# Fitting a nanobody to a Dickeya acyl carrier protein

The site on this Dickeya acyl carrier protein posed a problem of close fit. Its short helices presented aliphatic side chains and a phenylalanine beside a glycine and small alanines, which leave backbone exposed. A binder had to cover the nonpolar surface while giving that backbone polar partners.

Target sequence: MMSINHVETQILHHWRDIMKNAELNAMDSFLTQGGNSLHLIKLAALLSKTLDQHVSPGEIFAAGSVRHLAQHLMEKAQ

Starting nanobody (VHH): EVQLVESGGGLVQAGGSLRLSCVASGITLSNRVTAWYRQPPGNERDWVATIYRTILFYADSVKGRFTVSRDNAKNTLYLQMNSLEPEDTATYYCWDTLERIWGQGTLVTVSS

In silico complex, binder last:
Amino acid sequence: MMSINHVETQILHHWRDIMKNAELNAMDSFLTQGGNSLHLIKLAALLSKTLDQHVSPGEIFAAGSVRHLAQHLMEKAQ
Amino acid sequence: EVQLVESGGGLVQAGGSLRLSCVASGITLSNRVTAWYRQPPGNERDWVATIYRTILFYADSVKGRFTVSRDNAKNTLYLQMNSLEPEDTATYYCWDTLERIWGQGTLVTVSS
Repeated sequence: MMSINHVETQILHHWRDIMKNAELNAMDSFLTQGGNSLHLIKLAALLSKTLDQHVSPGEIFAAGSVRHLAQHLMEKAQ
Repeated sequence: EVQLVESGGGLVQAGGSLRLSCVASGITLSNRVTAWYRQPPGNERDWVATIYRTILFYADSVKGRFTVSRDNAKNTLYLQMNSLEPEDTATYYCWDTLERIWGQGTLVTVSS
């Protein structure tokens, strides 16, 4: 069973990998940490595959951080 | 205080069009990530569209039918909805990512 903490950890792991920055935290803003639209498009594609759940880049932009994105995706799956 | 106020909802027949507005006060919408969400009856809010500067994203279910735009002079976010389907029936909310606030919503009912 997937928990919100597990989803958050997966999102954070992928974002850290995409950004090549292990110091990113779940509350860091996607936009203020040097990310660009291409990074978040890549994140959306990877999450769609690994979470077996449709994730659009627009959702990532609107969520604003890893923690908020995890909350959004868990609510959406209900 | 920061407020978002949606309007423009109503009853429309399938195939019809509506334009929703979201007037912001207490913040300036330019250069912000803002979005439209919708909540169908008995379901969770679902993402519809995002605008950030000139970058636009749409949910697959609305691509080609809905257009998001912003009028900076009026501090207003718009959602133009064309070719409406009964499945588009929902309360529509605008969202500001930085302030993390919702408007009160505007109800759209699409009848067949």

Residues are numbered sequentially along each chain, not by an antibody scheme. Every structure and binding outcome here came from computation rather than experiment.

In the starting model, the binder's Val33, Tyr52 and Phe57 gathered around the target's Phe61, and its framework residues Tyr37 and Trp47 lay against the same helix. Thr50 in CDR2 and Trp95, Thr97 and Arg100 in CDR3 supplied hydrogen bonds. Each variant was compared with the parent sequence, meaning the best design up to that point.

## Glutamate in place of Thr50

The binder's Thr50 rested against target Gly58 and hydrogen-bonded to its backbone. The glutamate mutant was expected to bind far less avidly than the parent sequence. It had no reliable modelled pose, perhaps because a long, charged side chain fitted poorly so near the target backbone.

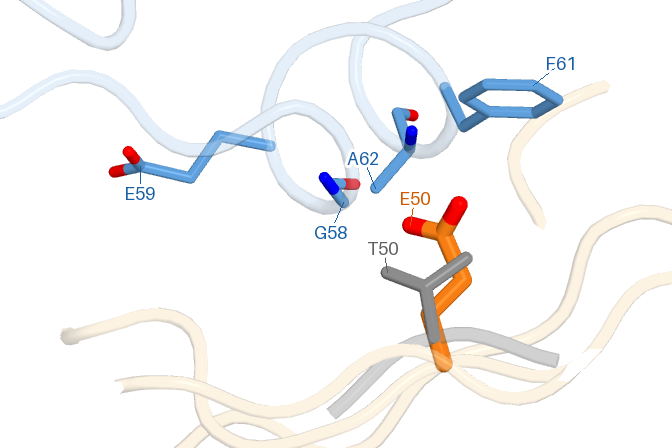
Glutamate in place of Thr50, overlaid on the parent's pose near target Gly58 and Glu59, with the old side chain gray, the new one orange and target residues blue. Each close-up shows one of several predicted models, with close polar atoms joined by dashes; the description keeps to bonds found in a majority of the models.

## Isoleucine in place of Leu56

Leu56, in CDR2, had no consistent contact with the target and was changed to isoleucine. The predicted outcome for binding was an improvement, and this variant became the parent sequence. Ile56 made no consistent contact either, though its branching near the backbone may have steadied the loop.

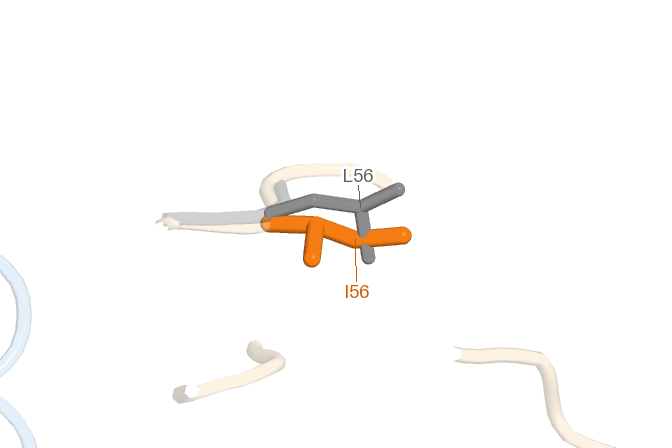
Isoleucine in place of Leu56, with no target residue near enough to draw.

## Serine in place of Thr54

This variant put serine at CDR2 position 54, where threonine had no lasting target contact. Predicted affinity roughly matched the parent sequence, which was kept. Serine also stayed off the interface, so the missing methyl group apparently mattered little.

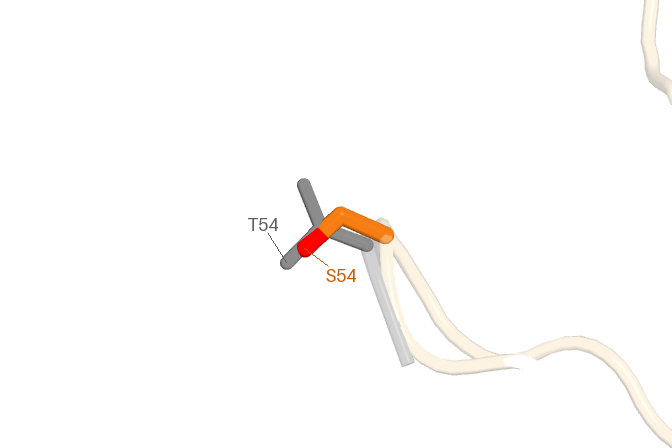
Serine in place of Thr54, with no target residue in range.

## Aspartate in place of Glu99

Glu99, in CDR3, did not steadily engage the target. Aspartate there was predicted to strengthen binding and joined Ile56 in the parent sequence. The shorter side chain kept the charge and gained no steady partner on the target, so contacts did not explain the gain.

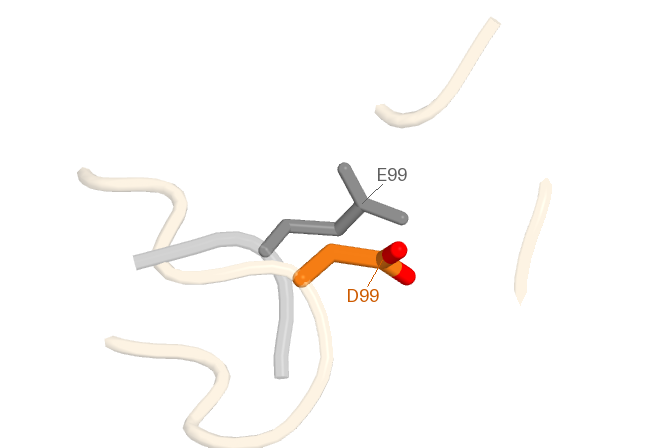
Aspartate in place of Glu99, with no target residue close by.

## Methionine in place of Tyr52

The binder's Tyr52, in CDR2, lay against target Leu31 and Phe61. The methionine mutant was expected to bind much less avidly than the parent sequence. No convincing pose emerged, suggesting that a flexible, nonpolar chain could not stand in for a flat ring.

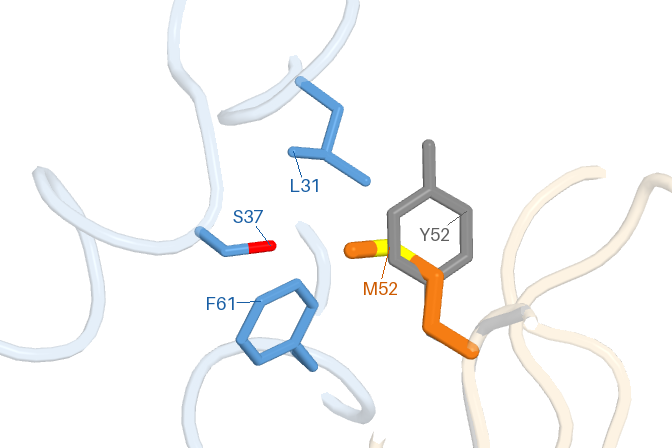
Methionine in place of Tyr52, overlaid on the parent's pose beside target Leu31, Ser37 and Phe61.

## Leucine in place of Val33

Val33, in CDR1, touched target Phe61 and was changed to leucine. The predicted outcome was a steep decline in binding. The model could not place the binder with confidence, possibly because the longer side chain crowded the target's ring.

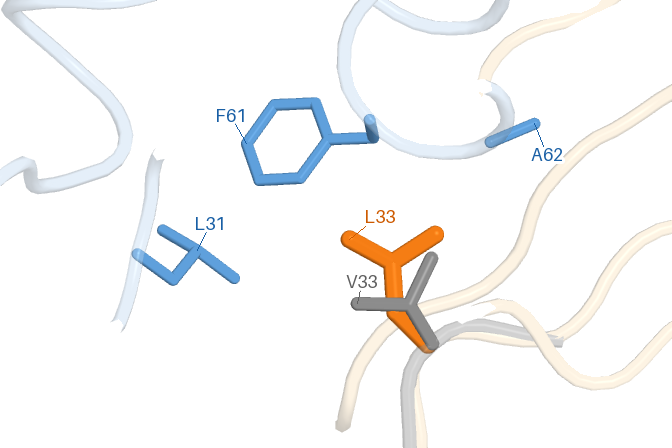
Leucine in place of Val33, overlaid on the parent's pose near target Leu31, Phe61 and Ala62.

## Leucine in place of Phe57

This variant put leucine at CDR2 position 57, where the parent's phenylalanine covered target Ile41, Pro57, Gly58 and Phe61. Predicted affinity fell far below that of the parent sequence, and the pose was uncertain. A broad ring probably covers this proline and glycine surface better than a forked aliphatic group.

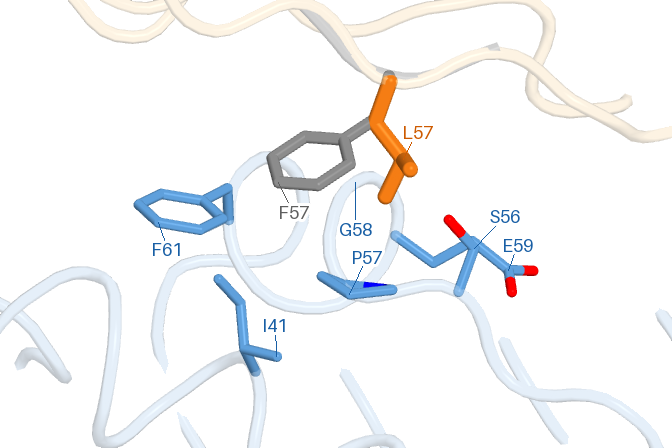
Leucine in place of Phe57, overlaid on the parent's pose near target Ile41, Pro57, Gly58 and Phe61.

## Isoleucine in place of Phe57

Isoleucine replaced the same binder ring over target Pro57 and Gly58. It was predicted to weaken binding greatly, and gave no dependable pose. Moving the branch point evidently did not make up for the lost flat face.

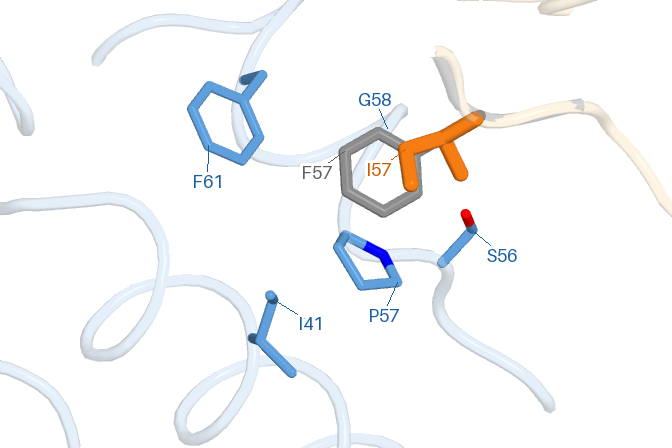
Isoleucine in place of Phe57, overlaid on the parent's pose near target Ile41, Pro57, Gly58 and Phe61.

## Methionine in place of Phe57

Methionine offered a longer, more pliable chain to the target patch under the binder's Phe57. This mutant was expected to bind far less avidly than the parent sequence. Its placement was unreliable, suggesting that reach and hydrophobicity were not enough.

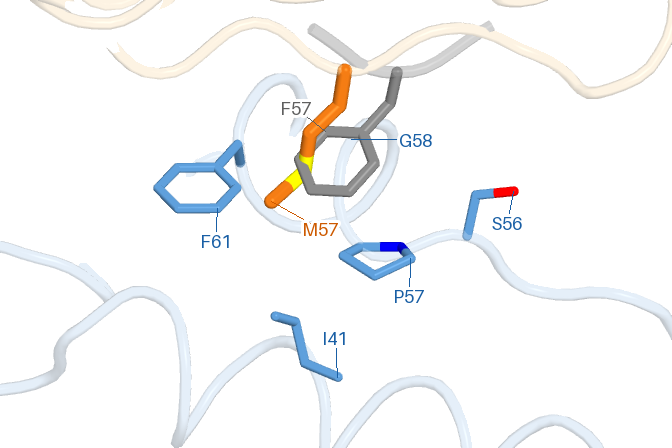
Methionine in place of Phe57, beside target Ile41, Pro57, Gly58 and Phe61.

## Serine in place of Thr50

The binder's Thr50, which both touched and hydrogen-bonded to target Gly58, was changed to serine. The predicted outcome was a sharp decline in binding, without a trustworthy pose. Serine keeps the hydroxyl, so threonine's methyl group probably mattered too, by filling space or orienting that hydroxyl.

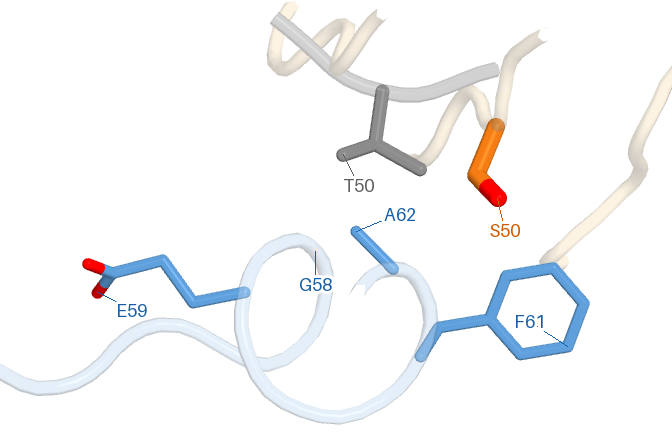
Serine in place of Thr50, near target Gly58, Glu59, Phe61 and Ala62.

## Asparagine in place of Ala35, alanine in place of Thr50

This variant put asparagine at CDR1 position 35, where alanine grazed target Ala62, and alanine at position 50, against target Gly58. Predicted affinity dropped far below that of the parent sequence, and no clear pose was found. Losing threonine's hydroxyl and bulk could account for this, as could crowding by asparagine.

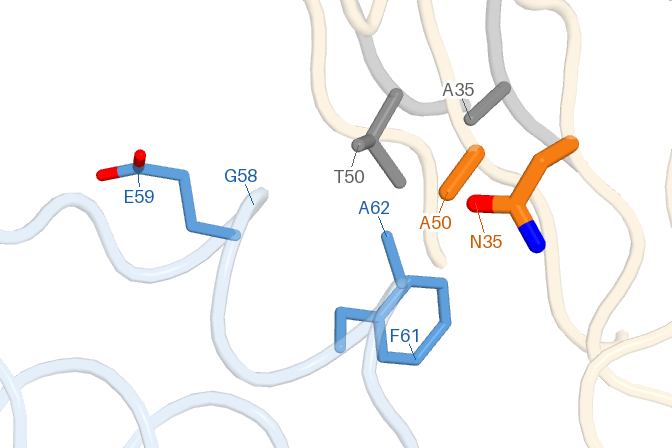
Asparagine in place of Ala35 and alanine in place of Thr50, near target Gly58, Phe61 and Ala62.

## Leucine in place of Ile55, isoleucine in place of Thr97

The binder's Ile55, in CDR2, only brushed target Ser37, whereas Thr97 sat against target Ala62 and hydrogen-bonded to its backbone. Leucine and isoleucine at these respective positions were together predicted to weaken binding greatly. The pose was uncertain. Removing the Thr97 hydroxyl seemed the likelier cause, but neither replacement was tested alone.

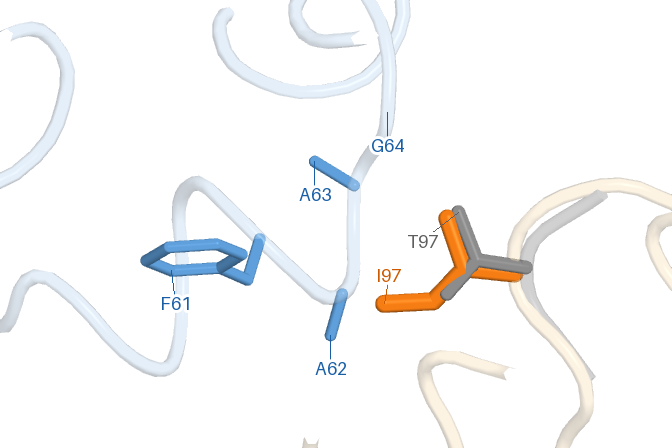
Isoleucine in place of Thr97, overlaid on the parent's pose near target Phe61, Ala62, Ala63 and Gly64.

## Serine in place of Thr54, glutamate in place of Leu98

Neither Thr54 in CDR2 nor Leu98 in CDR3 made steady target contact. The serine and glutamate double mutant was expected to bind much less avidly than the parent sequence, and had no reliable pose. Serine alone had been neutral in an earlier parent, which pointed toward Glu98. Contacts offered no explanation, although a charge beside Asp99 might have disturbed CDR3.

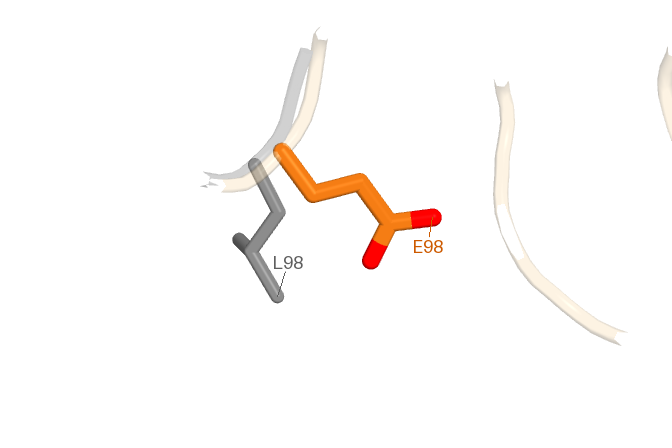
Glutamate in place of Leu98, overlaid on the parent's pose, with no target residue in range.

## Glutamine in place of Thr50

Thr50, the binder's partner for the target Gly58 backbone, was changed to glutamine. The predicted outcome was a large decline in binding, with no convincing pose. Glutamine is neutral and can donate hydrogen bonds, so the results at this position suggested a need for threonine's particular size and shape.

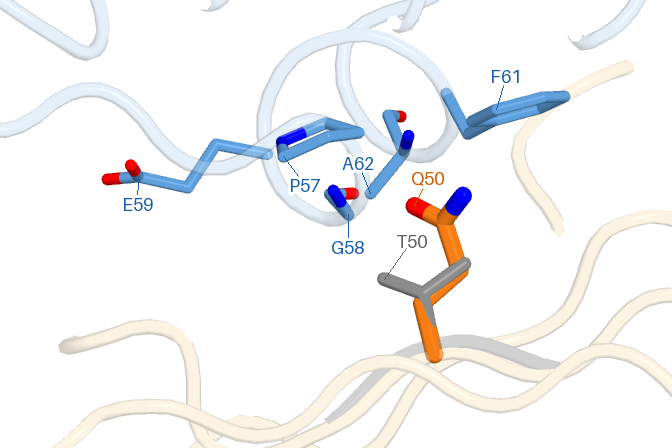
Glutamine in place of Thr50, overlaid on the parent's pose near target Pro57, Gly58 and Glu59.

## Methionine in place of Phe57, proline in place of Arg100

This variant paired methionine at position 57, over target Pro57 and Gly58, with proline at CDR3 position 100. Arg100 had lain against target His68, hydrogen-bonding to it and to the target Ala63 backbone. Predicted affinity fell far below that of the parent sequence, and the pose was unresolved. Proline cannot donate such bonds, but Met57 alone had already caused a large predicted loss, leaving proline's share unknown.

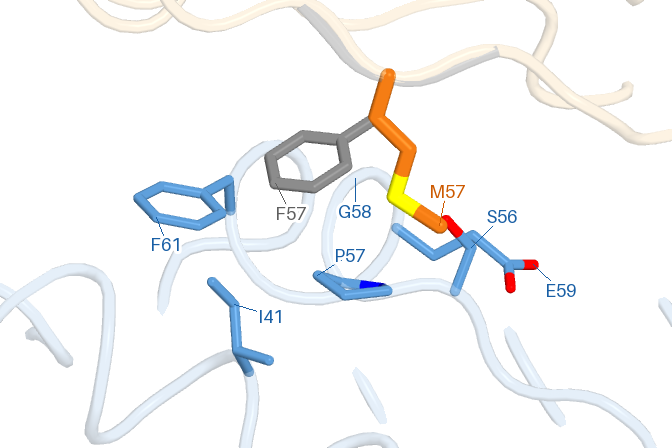
Methionine in place of Phe57, overlaid on the parent's pose near target Ile41, Pro57, Gly58 and Phe61.

## Asparagine in place of Thr34, histidine in place of Tyr52

The binder's Thr34, in CDR1, had no consistent target contact, while Tyr52 touched target Leu31 and Phe61. Asparagine and histidine at these respective positions were together predicted to strengthen binding, and both entered the parent sequence. His52 kept tyrosine's partners, and Asn34 stayed off the interface. A smaller flat ring apparently sufficed, but the gain could not be assigned to either replacement.

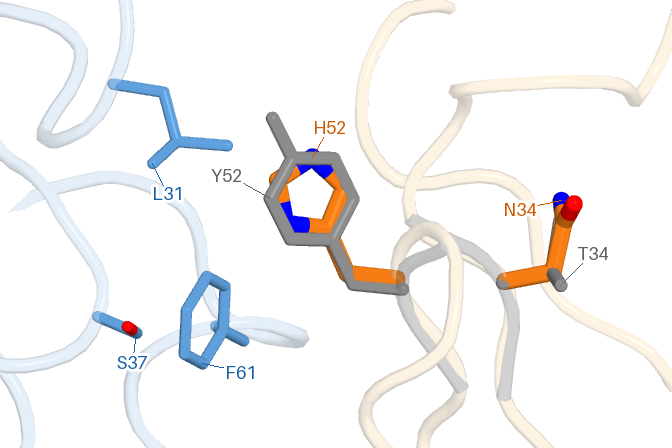
Asparagine in place of Thr34 and histidine in place of Tyr52, near target Leu31, Ser37 and Phe61.

## Valine in place of Arg100

The binder's Arg100 reached target His68 and the Ala63 backbone. The valine mutant was expected to bind far less avidly than the parent sequence, and could not be placed reliably. Its short, nonpolar side chain presumably lacked both the reach and the hydrogen-bond donors for this edge of the site.

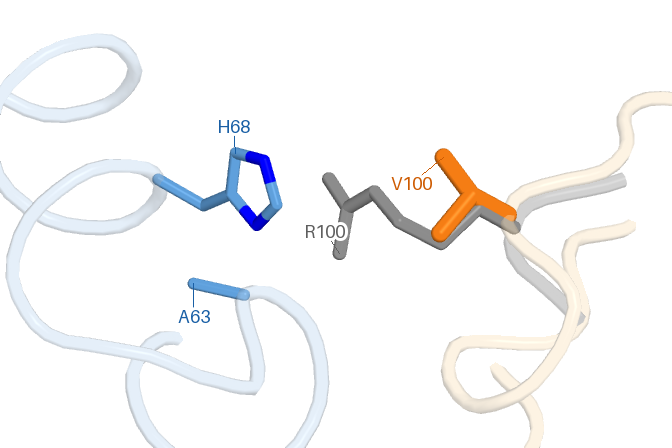
Valine in place of Arg100, overlaid on the parent's pose near target Ala63 and His68.

## Lysine in place of His52

The binder's His52, against target Leu31 and Phe61, was changed to lysine. The predicted outcome was a severe decline in binding, with no dependable pose. Like methionine, lysine lacks a ring, and it probably also brought an unpaired charge to a nonpolar patch.

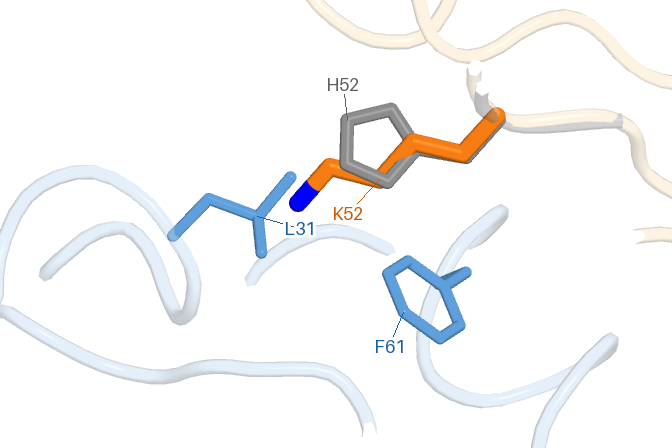
Lysine in place of His52, overlaid on the parent's pose near target Leu31 and Phe61.

## Isoleucine in place of Phe57, with Asn34 and His52

This variant put isoleucine at position 57 of the current parent, whose phenylalanine touched target Pro57, Gly58 and Phe61. Predicted affinity was far lower than for the parent sequence. Ile57 retained those partners, and a potentially repulsive approach between binder Glu44 and target Glu75 disappeared. Touching the same residues was evidently insufficient, probably because isoleucine covered them less fully than a ring.

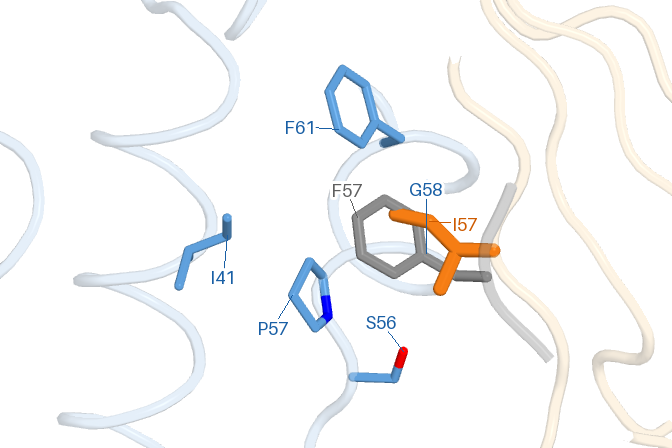
Isoleucine in place of Phe57, beside target Ile41, Pro57, Gly58 and Phe61.

## The resulting design

The best design carried Asn34, His52, Ile56 and Asp99. It had a confidently modelled interface and was predicted to bind far better than the starting nanobody, although His52 was its only replacement in steady contact with the target.

Final sequence: EVQLVESGGGLVQAGGSLRLSCVASGITLSNRVNAWYRQPPGNERDWVATIHRTIIFYADSVKGRFTVSRDNAKNTLYLQMNSLEPEDTATYYCWDTLDRIWGQGTLVTVSS

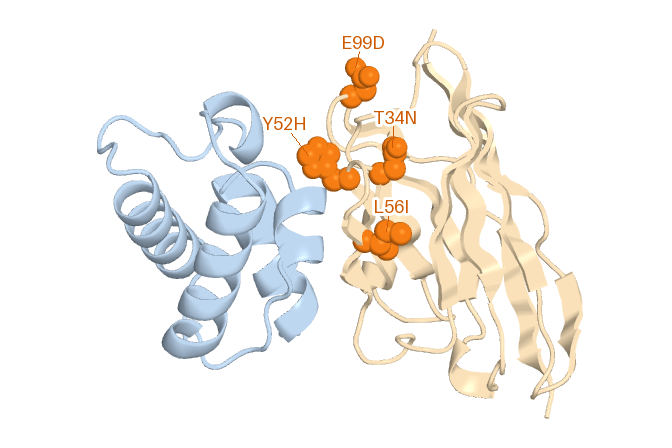
The final complex, with the target pale blue, the binder pale orange and side chains that differ from the start as orange spheres.

## What this target wants from a binder

The predictions favored close coverage of the target helix from Pro57 to Ala63. Around target Phe61, that meant a compact valine at binder position 33, a flat ring at 52 (histidine or tyrosine) and phenylalanine at 57, which also covered target Pro57 and Gly58. The binder's Trp47 lay over target Ser56, Gly58 and Glu59, and its Tyr37 over target Ala62, though neither was varied.

The favored polar contacts went mostly to the target's backbone. Threonine specifically suited binder position 50, against target Gly58, and a long hydrogen-bond donor, arginine, suited position 100, by target Ala63 and His68. The binder's Trp95 and Thr97 bonded to target Ala62, but their individual importance was not isolated.

The predictions argued against nonaromatic side chains at binder positions 52 and 57, a longer one at 33, either lengthening or trimming Thr50, shortening Arg100 to a nonpolar residue, and probably an acid at 98. They favored keeping this core while making conservative replacements beside it, as at 56 and 99. The like charges of binder Glu44 and target Glu75 remained close, and no replacement at position 44 tested whether that mattered.